Q: What is the target?

A: RusA, an endonuclease that resolves Holliday junctions in DNA. The site is a largely helical surface with adjoining loops.

Q: Here is the target sequence: MIKLVIPGRPISKSNFKLHNVNGQAWMPAKGKYSKYLAYENMIAGYVNQQYQGEQIEENLITVMKLYFPNKKMGDLHNYPKSICDGLEKSGIIKNDKQLKPVMLFDFIDKENPRVEIELYPASEYAIEYNIVKK

And the starting nanobody: EVQLVESGGGLVQPGGSLTLSCAASGFTFDGFLMAWYRQAPGKKRELVAGITSNGDINYMDSVKGRFTISRDNAKNSVYLQMNSLRAEDTAVYYCAASARRNATSPDAKDYWGQGTLVTVSS

Backbone model:
């Protein structure tokens, strides 16, 4: 099992979408893709600091825990793409298709916003889950 | 803002030595592959030396044994010690960084410095 921690507020790809400029919804022509690439690069950098092993070629059961500083966040399902892109860019995995299944959880942590990622080699681990009625 | 700032370039006689420095800020330096490239007038930019986040080093053949790349993660800096300089080493030297652990081409670099000129002449 590999645990990775990415400090900072989780950012989704949709956070780089349209913004209002002079009453029109426009993407910033020059800045949008570079801000997304900067987040992707930041994720990859933290992965490279925390994982020094060989590229993993098998499938990985993946847990993503998103810690937001407050309740101002986009749709939760939009967040995994930037994390998967960062993992792939780091070279810890060959292709983000290896991340399956992906389990996604969100939390509030005002003092320490972050993304936690757990990777379990599918050759060694299986998922069992239960949903309980409260 | 990401910045890579090269320094240490200048005029030197053949056989001389220079140390280039690259100070980095605005990214997770320890996790990045750092590299030195050079470009002579009318030539394509070429890899001189690279150093990965875990310290693996690669040199182009013509500089092996003369140049040494190193990094200091505490100072967010990468260095190129250049000894036994030759006229053909004259170029603008660029610091580059990649979030990819095994970047092999200039197109794979995420960040570039502005360059520092090295002139080797009598």
């Amino acid at each position: 099992m590999i645990k990775l921690v990415i400090p900072g507020r989780p950012i989704s790809k949709s956070n780089f979408k349209l913004h209002n400029v002079n009453g029109q919804a426009w993407m910033p022509a020059k800045g949008k893709y570079s801000k997304y690439l900067a987040y992707e690069n930041m994720i990859a950098g933290y992965v490279n600091q925390q994982y020094q092993g060989e590229q993993i070629e098998e499938n990985l059961i993946t847990v993503m825990k998103l810690y937001f500083p407050n309740k101002k966040m986009g749709d939760l399902h939009n967040y995994p793409k930037s994390i998967c892109d960062g993992l792939e860019k780091s070279g810890i995995i060959k292709n983000d298709k290896q991340l399956k299944p992906v389990m996604l959880f969100d939390f509030i942590d005002k003092e320490n916003p972050r993304v936690e990622i757990e990777l379990y080699p599918a050759s060694e681990y299986a998922i069992e889950y239960n949903i309980v009625k409260k | 803002e990401v910045q890579l700032v090269e320094s240490g370039g200048g005029l030197v006689q053949p056989g001389g030595s220079l140390t280039l420095s690259c100070a980095a800020s605005g990214f997770t330096f320890d996790g990045f592959l750092m590299a030195w490239y050079r470009q002579a007038p009318g030539k394509k930019r070429e890899l001189v030396a690279g150093i990965t986040s875990n310290g693996d080093i690669n040199y182009m053949d013509s500089v092996k044994g003369r140049f040494t790349i190193s990094r200091d993660n505490a100072k967010n800096s990468v260095y190129l010690q250049m000894n036994s300089l030759r006229a053909e080493d004259t170029a603008v030297y660029y610091c580059a960084a990649s979030a990819r652990r095994n970047a092999t081409s200039p197109d794979a670099k995420d960040y570039w410095g502005q360059g520092t000129l090295v002139t080797v002449s009598s």

Where do they meet?

A: The binder's CDR1 and CDR3 lie against the target's helical stretch from N41 to Q49, and CDR3 also reaches target K89, S90 and G91. Numbering is sequential along each chain, with no antibody scheme. All structures and binding effects here are computed rather than measured.

Q: True or false: D110->E makes the nanobody a weaker binder.

A: True, it is predicted to be weaker. In CDR3, D110 rests against target N41 and forms a salt bridge with target K89. Glutamate keeps the charge, yet the variant has no reliable pose, which suggests that the extra length fits poorly. The start remains the incumbent, the best design so far.

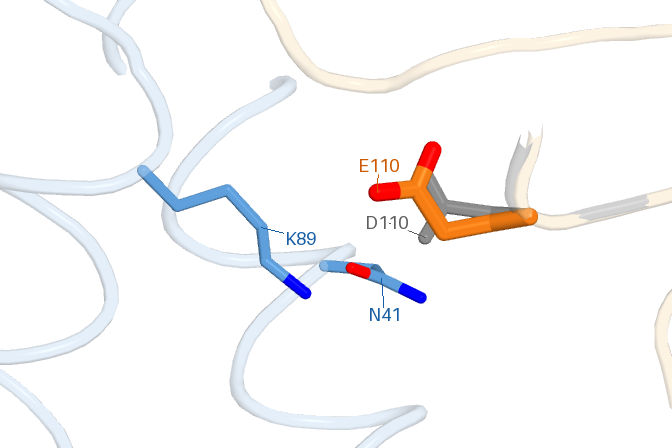
D110->E is shown with the old side chain gray, the new one orange, and target N41 and K89 blue. Only one of the repeated predictions is pictured each time, with dashes for its possible hydrogen bonds; the discussion ignores those that don't recur across predictions.

Q: Is binding preserved in the R100->E variant?

A: No, predicted binding falls sharply. R100 in CDR3 lies against target K89 despite their like charges, so an acid might seem a better partner. But the model cannot place this variant with confidence; perhaps arginine's packing outweighs the repulsion.

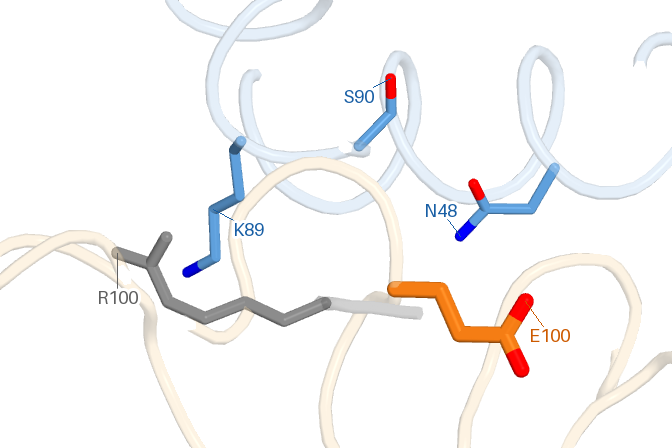
R100->E is laid onto the incumbent's pose beside target N48, K89 and S90.

Q: Is the S53->D variant predicted to be the better binder?

A: No, it is predicted to be far worse. S53 in CDR2 only grazes target N48 and Q52, yet with aspartate the pose becomes uncertain. Such light contacts do not explain the loss.

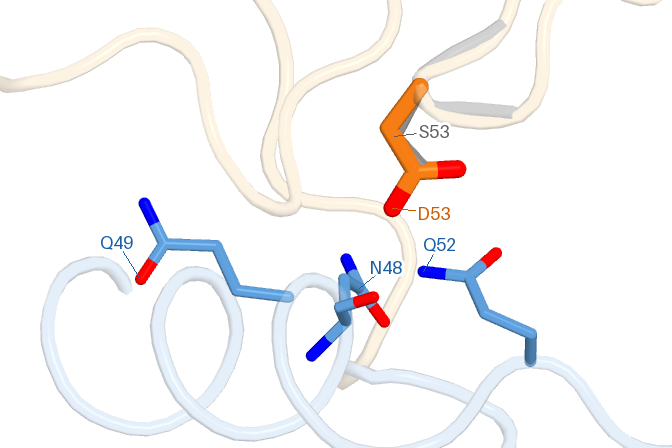
S53->D is overlaid on the incumbent's pose near target N48, Q49 and Q52.

Q: Could G31->S + D110->Y give a tighter hold?

A: No, the modelled hold is much looser. In the incumbent, G31 of CDR1 makes a backbone hydrogen bond to target N48, while D110 pairs with target K89. Serine adds a side chain, tyrosine removes the charge, and no dependable pose emerges. Neither mutation can be blamed alone.

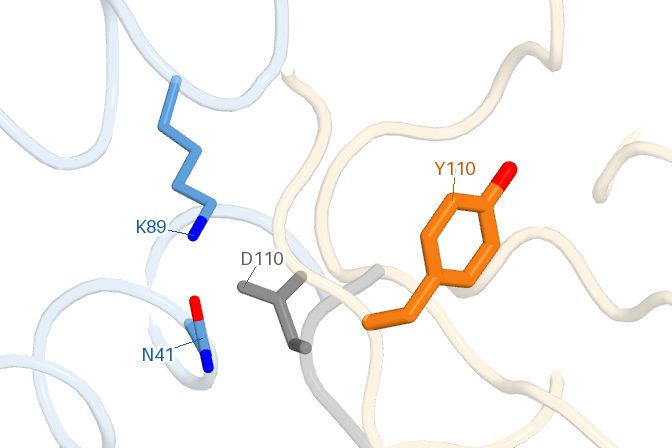
D110->Y is set on the incumbent's pose beside target N41 and K89.

Q: Is R100->D an improvement over the incumbent?

A: No, it is a large predicted step backward, with no trustworthy pose. Both acids fare badly in place of the arginine beside target K89, so simple charge pairing seems a poor guide here.

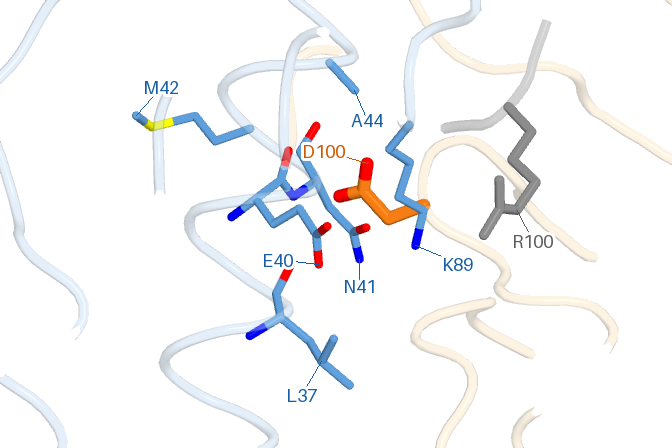
R100->D is laid onto the incumbent's pose near target E40, N41, A44 and K89.

Q: True or false: D110->Q weakens binding.

A: True, and greatly, in the prediction. Glutamine can hydrogen-bond but cannot replace the salt bridge to target K89, and the binder's placement is unresolved. Since glutamate costs less, both charge and length probably matter.

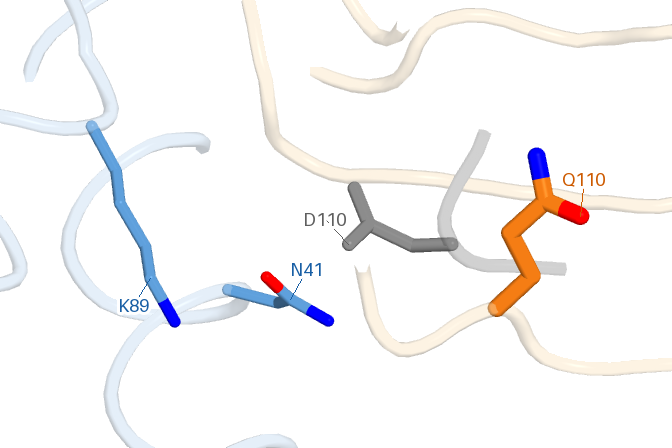
D110->Q appears with target N41 and K89.

Q: Does binding survive G31->I + A99->L?

A: No, it is expected to be much reduced. Binder G31 and A99 both make backbone hydrogen bonds to target N48, and A99, in CDR3, nestles against target N41 and K89. Bulkier residues may crowd this close approach, but there is no reliable pose to confirm that, and their effects are not separated.

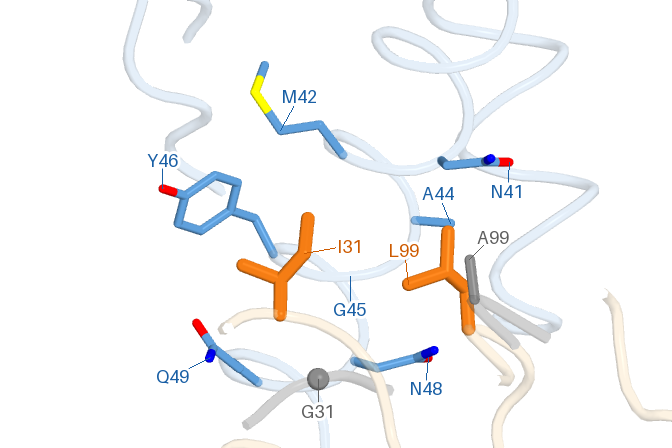
G31->I + A99->L is shown with target residues including N41, G45, Y46 and N48.

Q: Is T28->I predicted to make the better binder?

A: Yes, it is predicted better and becomes the incumbent. This CDR1 position sits against target G45 and Y46 before and after. A nonpolar side chain plausibly suits the exposed helix backbone and aromatic ring better than threonine's hydroxyl does.

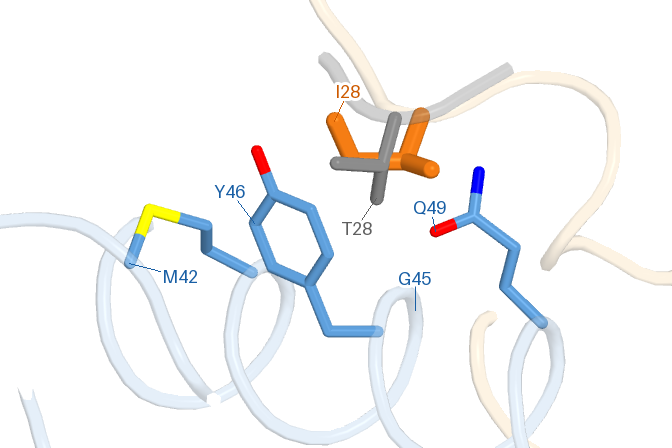
T28->I appears with target M42, G45, Y46 and Q49.

Q: Could N54->K + A108->E tighten the hold?

A: Yes, the computed hold is tighter, and both mutations are carried forward. In CDR2, N54 brushes target Q52, while lysine brushes target Q52 and E54. Position 108 in CDR3 makes no lasting contact either way. Attraction between the lysine and target E54 might help, but these faint contacts neither explain the gain nor assign the credit.

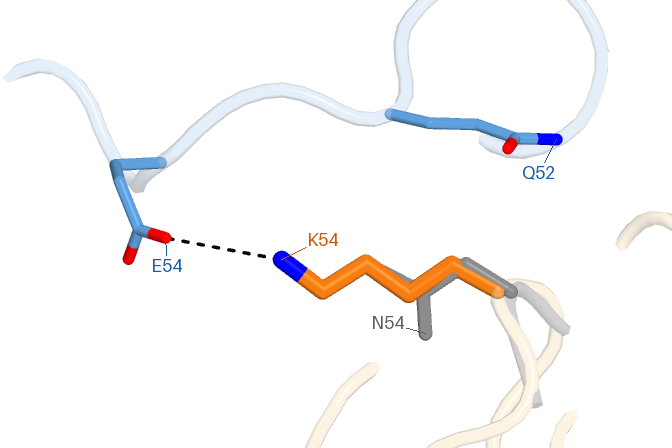
Binder N54->K is shown with target Q52 and E54.

Q: Does D30->S + A99->V improve on the incumbent?

A: No, it is predicted to be a step backward. In CDR1, serine keeps the hydrogen bond to target Q49 but loses aspartate's packing there. Valine keeps alanine's contacts and adds target A44. Elsewhere, binder F32 loses its packing against target N41 and G45, and binder R101 loses a hydrogen bond to the backbone of target G53. The larger valine may displace its neighbours, though it is not tested alone.

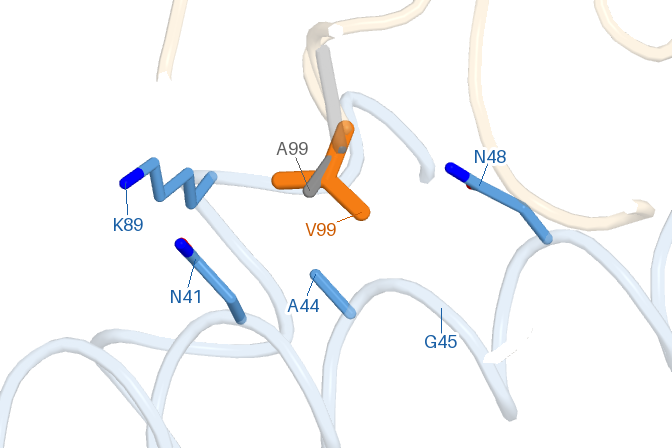
A99->V appears with target N41, A44, G45, N48 and K89.

Q: True or false: G31->I on its own makes a weaker binder.

A: True, far weaker by prediction. Isoleucine trades the backbone hydrogen bond to target N48 for packing against target M42, G45, Y46 and Q49. Binder I28 and K54 gain contact with target M42 and Q49 respectively, but binder D30 loses target Q49 and binder F32 loses target G45. The added bulk seems to unseat CDR1.

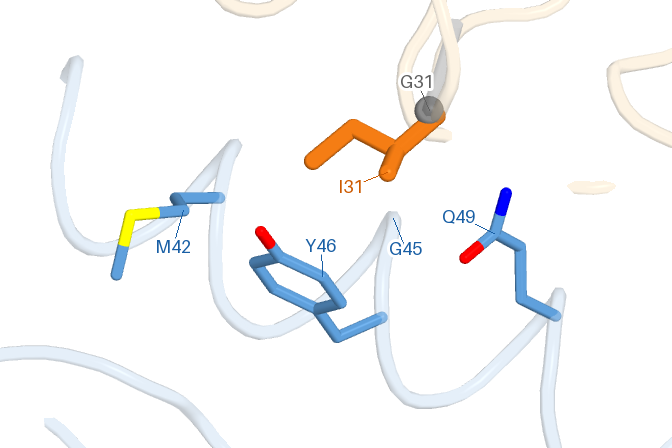
G31->I is shown near target M42, G45, Y46 and Q49, with the old binder laid onto the new pose.

Q: Is binding preserved with I28->V?

A: Preserved and improved, the prediction says, so V28 joins the incumbent. It touches target G45 and Y46 just as isoleucine does, so the contacts do not explain the gain. Valine is nonpolar but about threonine's size, which may be the better fit.

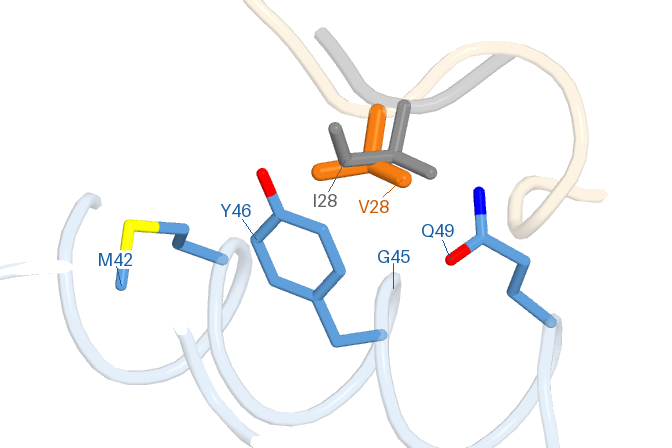
I28->V appears with target M42, G45, Y46 and Q49.

Q: With V28 in place, is G31->I predicted to bind better?

A: No, the prediction is far worse. Isoleucine meets target M42, G45 and Y46, but the bond to target N48 disappears again. Binder V28 comes away from target G45 and Y46, and binder D30 loses its hydrogen bond to target Q49. Isoleucine apparently takes over the surface that valine uses.

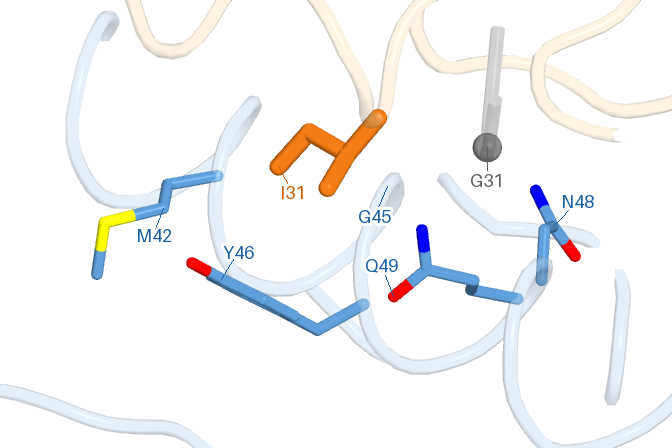
G31->I is shown with target M42, G45, Y46, N48 and Q49.

Q: Could Y111->L give a firmer grip?

A: No, the modelled grip is much looser. Y111 in CDR3 leans on target K32 and hydrogen-bonds to target N41, whereas leucine makes no consistent contact. It probably lacks both the reach and the polar tip needed.

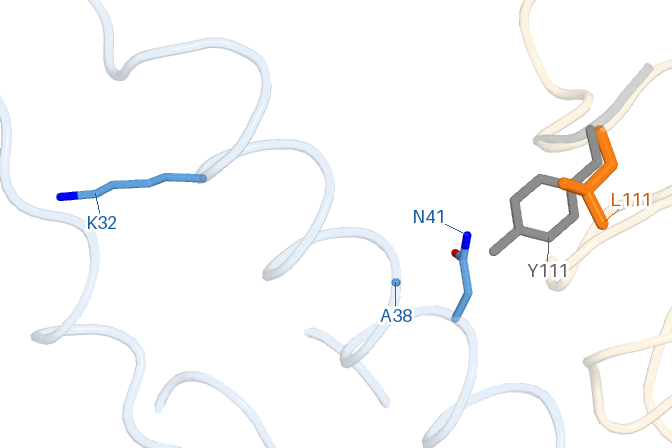
Y111->L appears with target K32, A38 and N41.

Q: Is G31->H + D110->E an improvement?

A: No, it is a large computed setback, with no credible pose. It alters both the glycine bonded to target N48 and the aspartate paired with target K89. D110->E is already unfavourable in the starting design, and histidine's bulk may add to the cost.

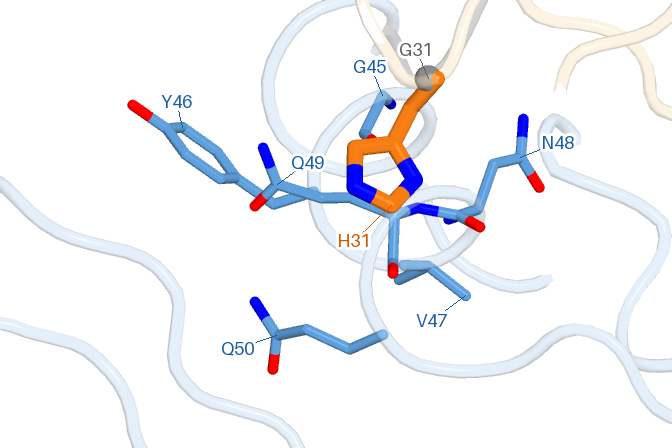
G31->H is overlaid on the incumbent's pose near target G45, Y46, N48 and Q49.

Q: True or false: D30->G weakens binding.

A: False; predicted binding barely shifts, and the incumbent keeps D30. Aspartate hydrogen-bonds to and lies against target Q49, while glycine hardly reaches it. That interaction seems to bring little net benefit.

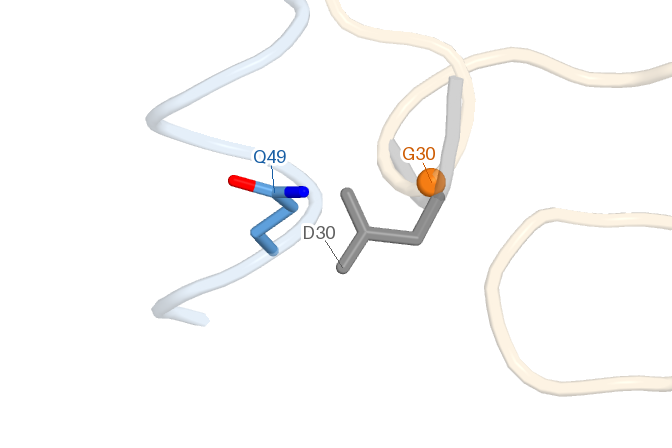
D30->G is shown with target Q49.

Q: Is binding retained with R101->L?

A: No, it is predicted to drop steeply. R101 in CDR3 hydrogen-bonds to target N48 and the backbones of target Y51 and S90, and rests against target N48 and G91. Leucine keeps only the packing against N48. Binder A99 and R100 also ease away from target K89, and a new hydrogen bond from binder K54 to the backbone of target G53 does not compensate. This polar niche appears to need arginine's reach and hydrogen-bond donors.

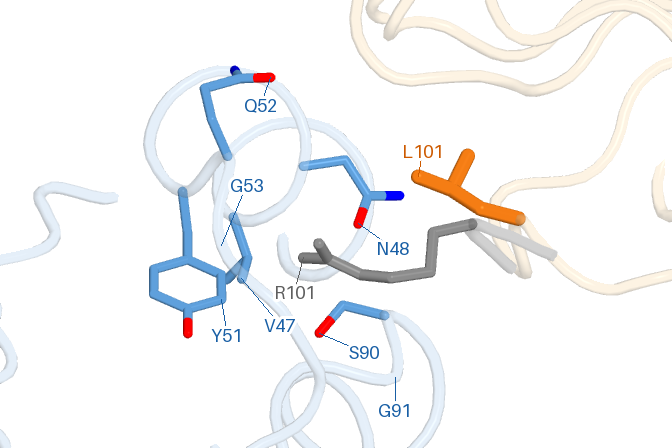
R101->L appears with target residues including N48, Y51, G53, S90 and G91.

Q: Which design is best overall?

A: The one carrying T28->V + N54->K + A108->E. It is predicted to bind far better than the start, with a confidently modelled interface.

Its sequence is: EVQLVESGGGLVQPGGSLTLSCAASGFVFDGFLMAWYRQAPGKKRELVAGITSKGDINYMDSVKGRFTISRDNAKNSVYLQMNSLRAEDTAVYYCAASARRNATSPDEKDYWGQGTLVTVSS

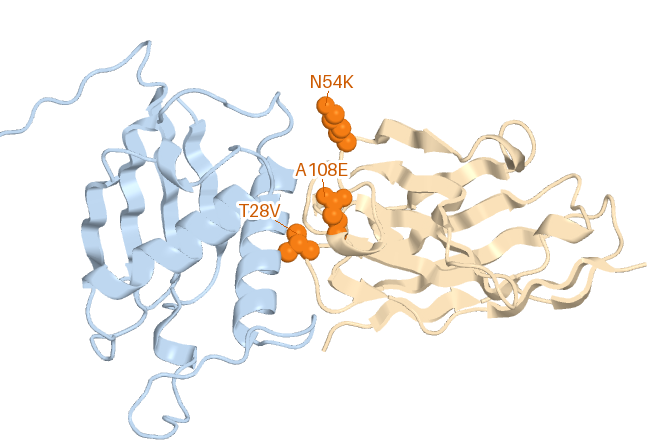
The whole final complex shows the target pale blue, the binder pale orange, and the side chains that differ from the start as orange spheres.

Q: What does this target want from a binder?

A: In CDR1, the predictions favor a compact nonpolar residue at 28 against target G45 and Y46, and glycine at 31, where the backbone meets target N48. In CDR3, they favor R101 reaching target N48 and nearby backbone, the short acid D110 beside target K89, and Y111 spanning target K32 and N41. Keeping A99 small and adding K54 with E108 also look favourable, though that evidence comes only from paired mutations. Binder position 30 seems tolerant.

The predictions argue against bulk at binder position 31, acids at 100, aspartate at 53, a longer or neutral residue at 110, and leucine in place of the hydrogen-bonding side chains at 101 and 111.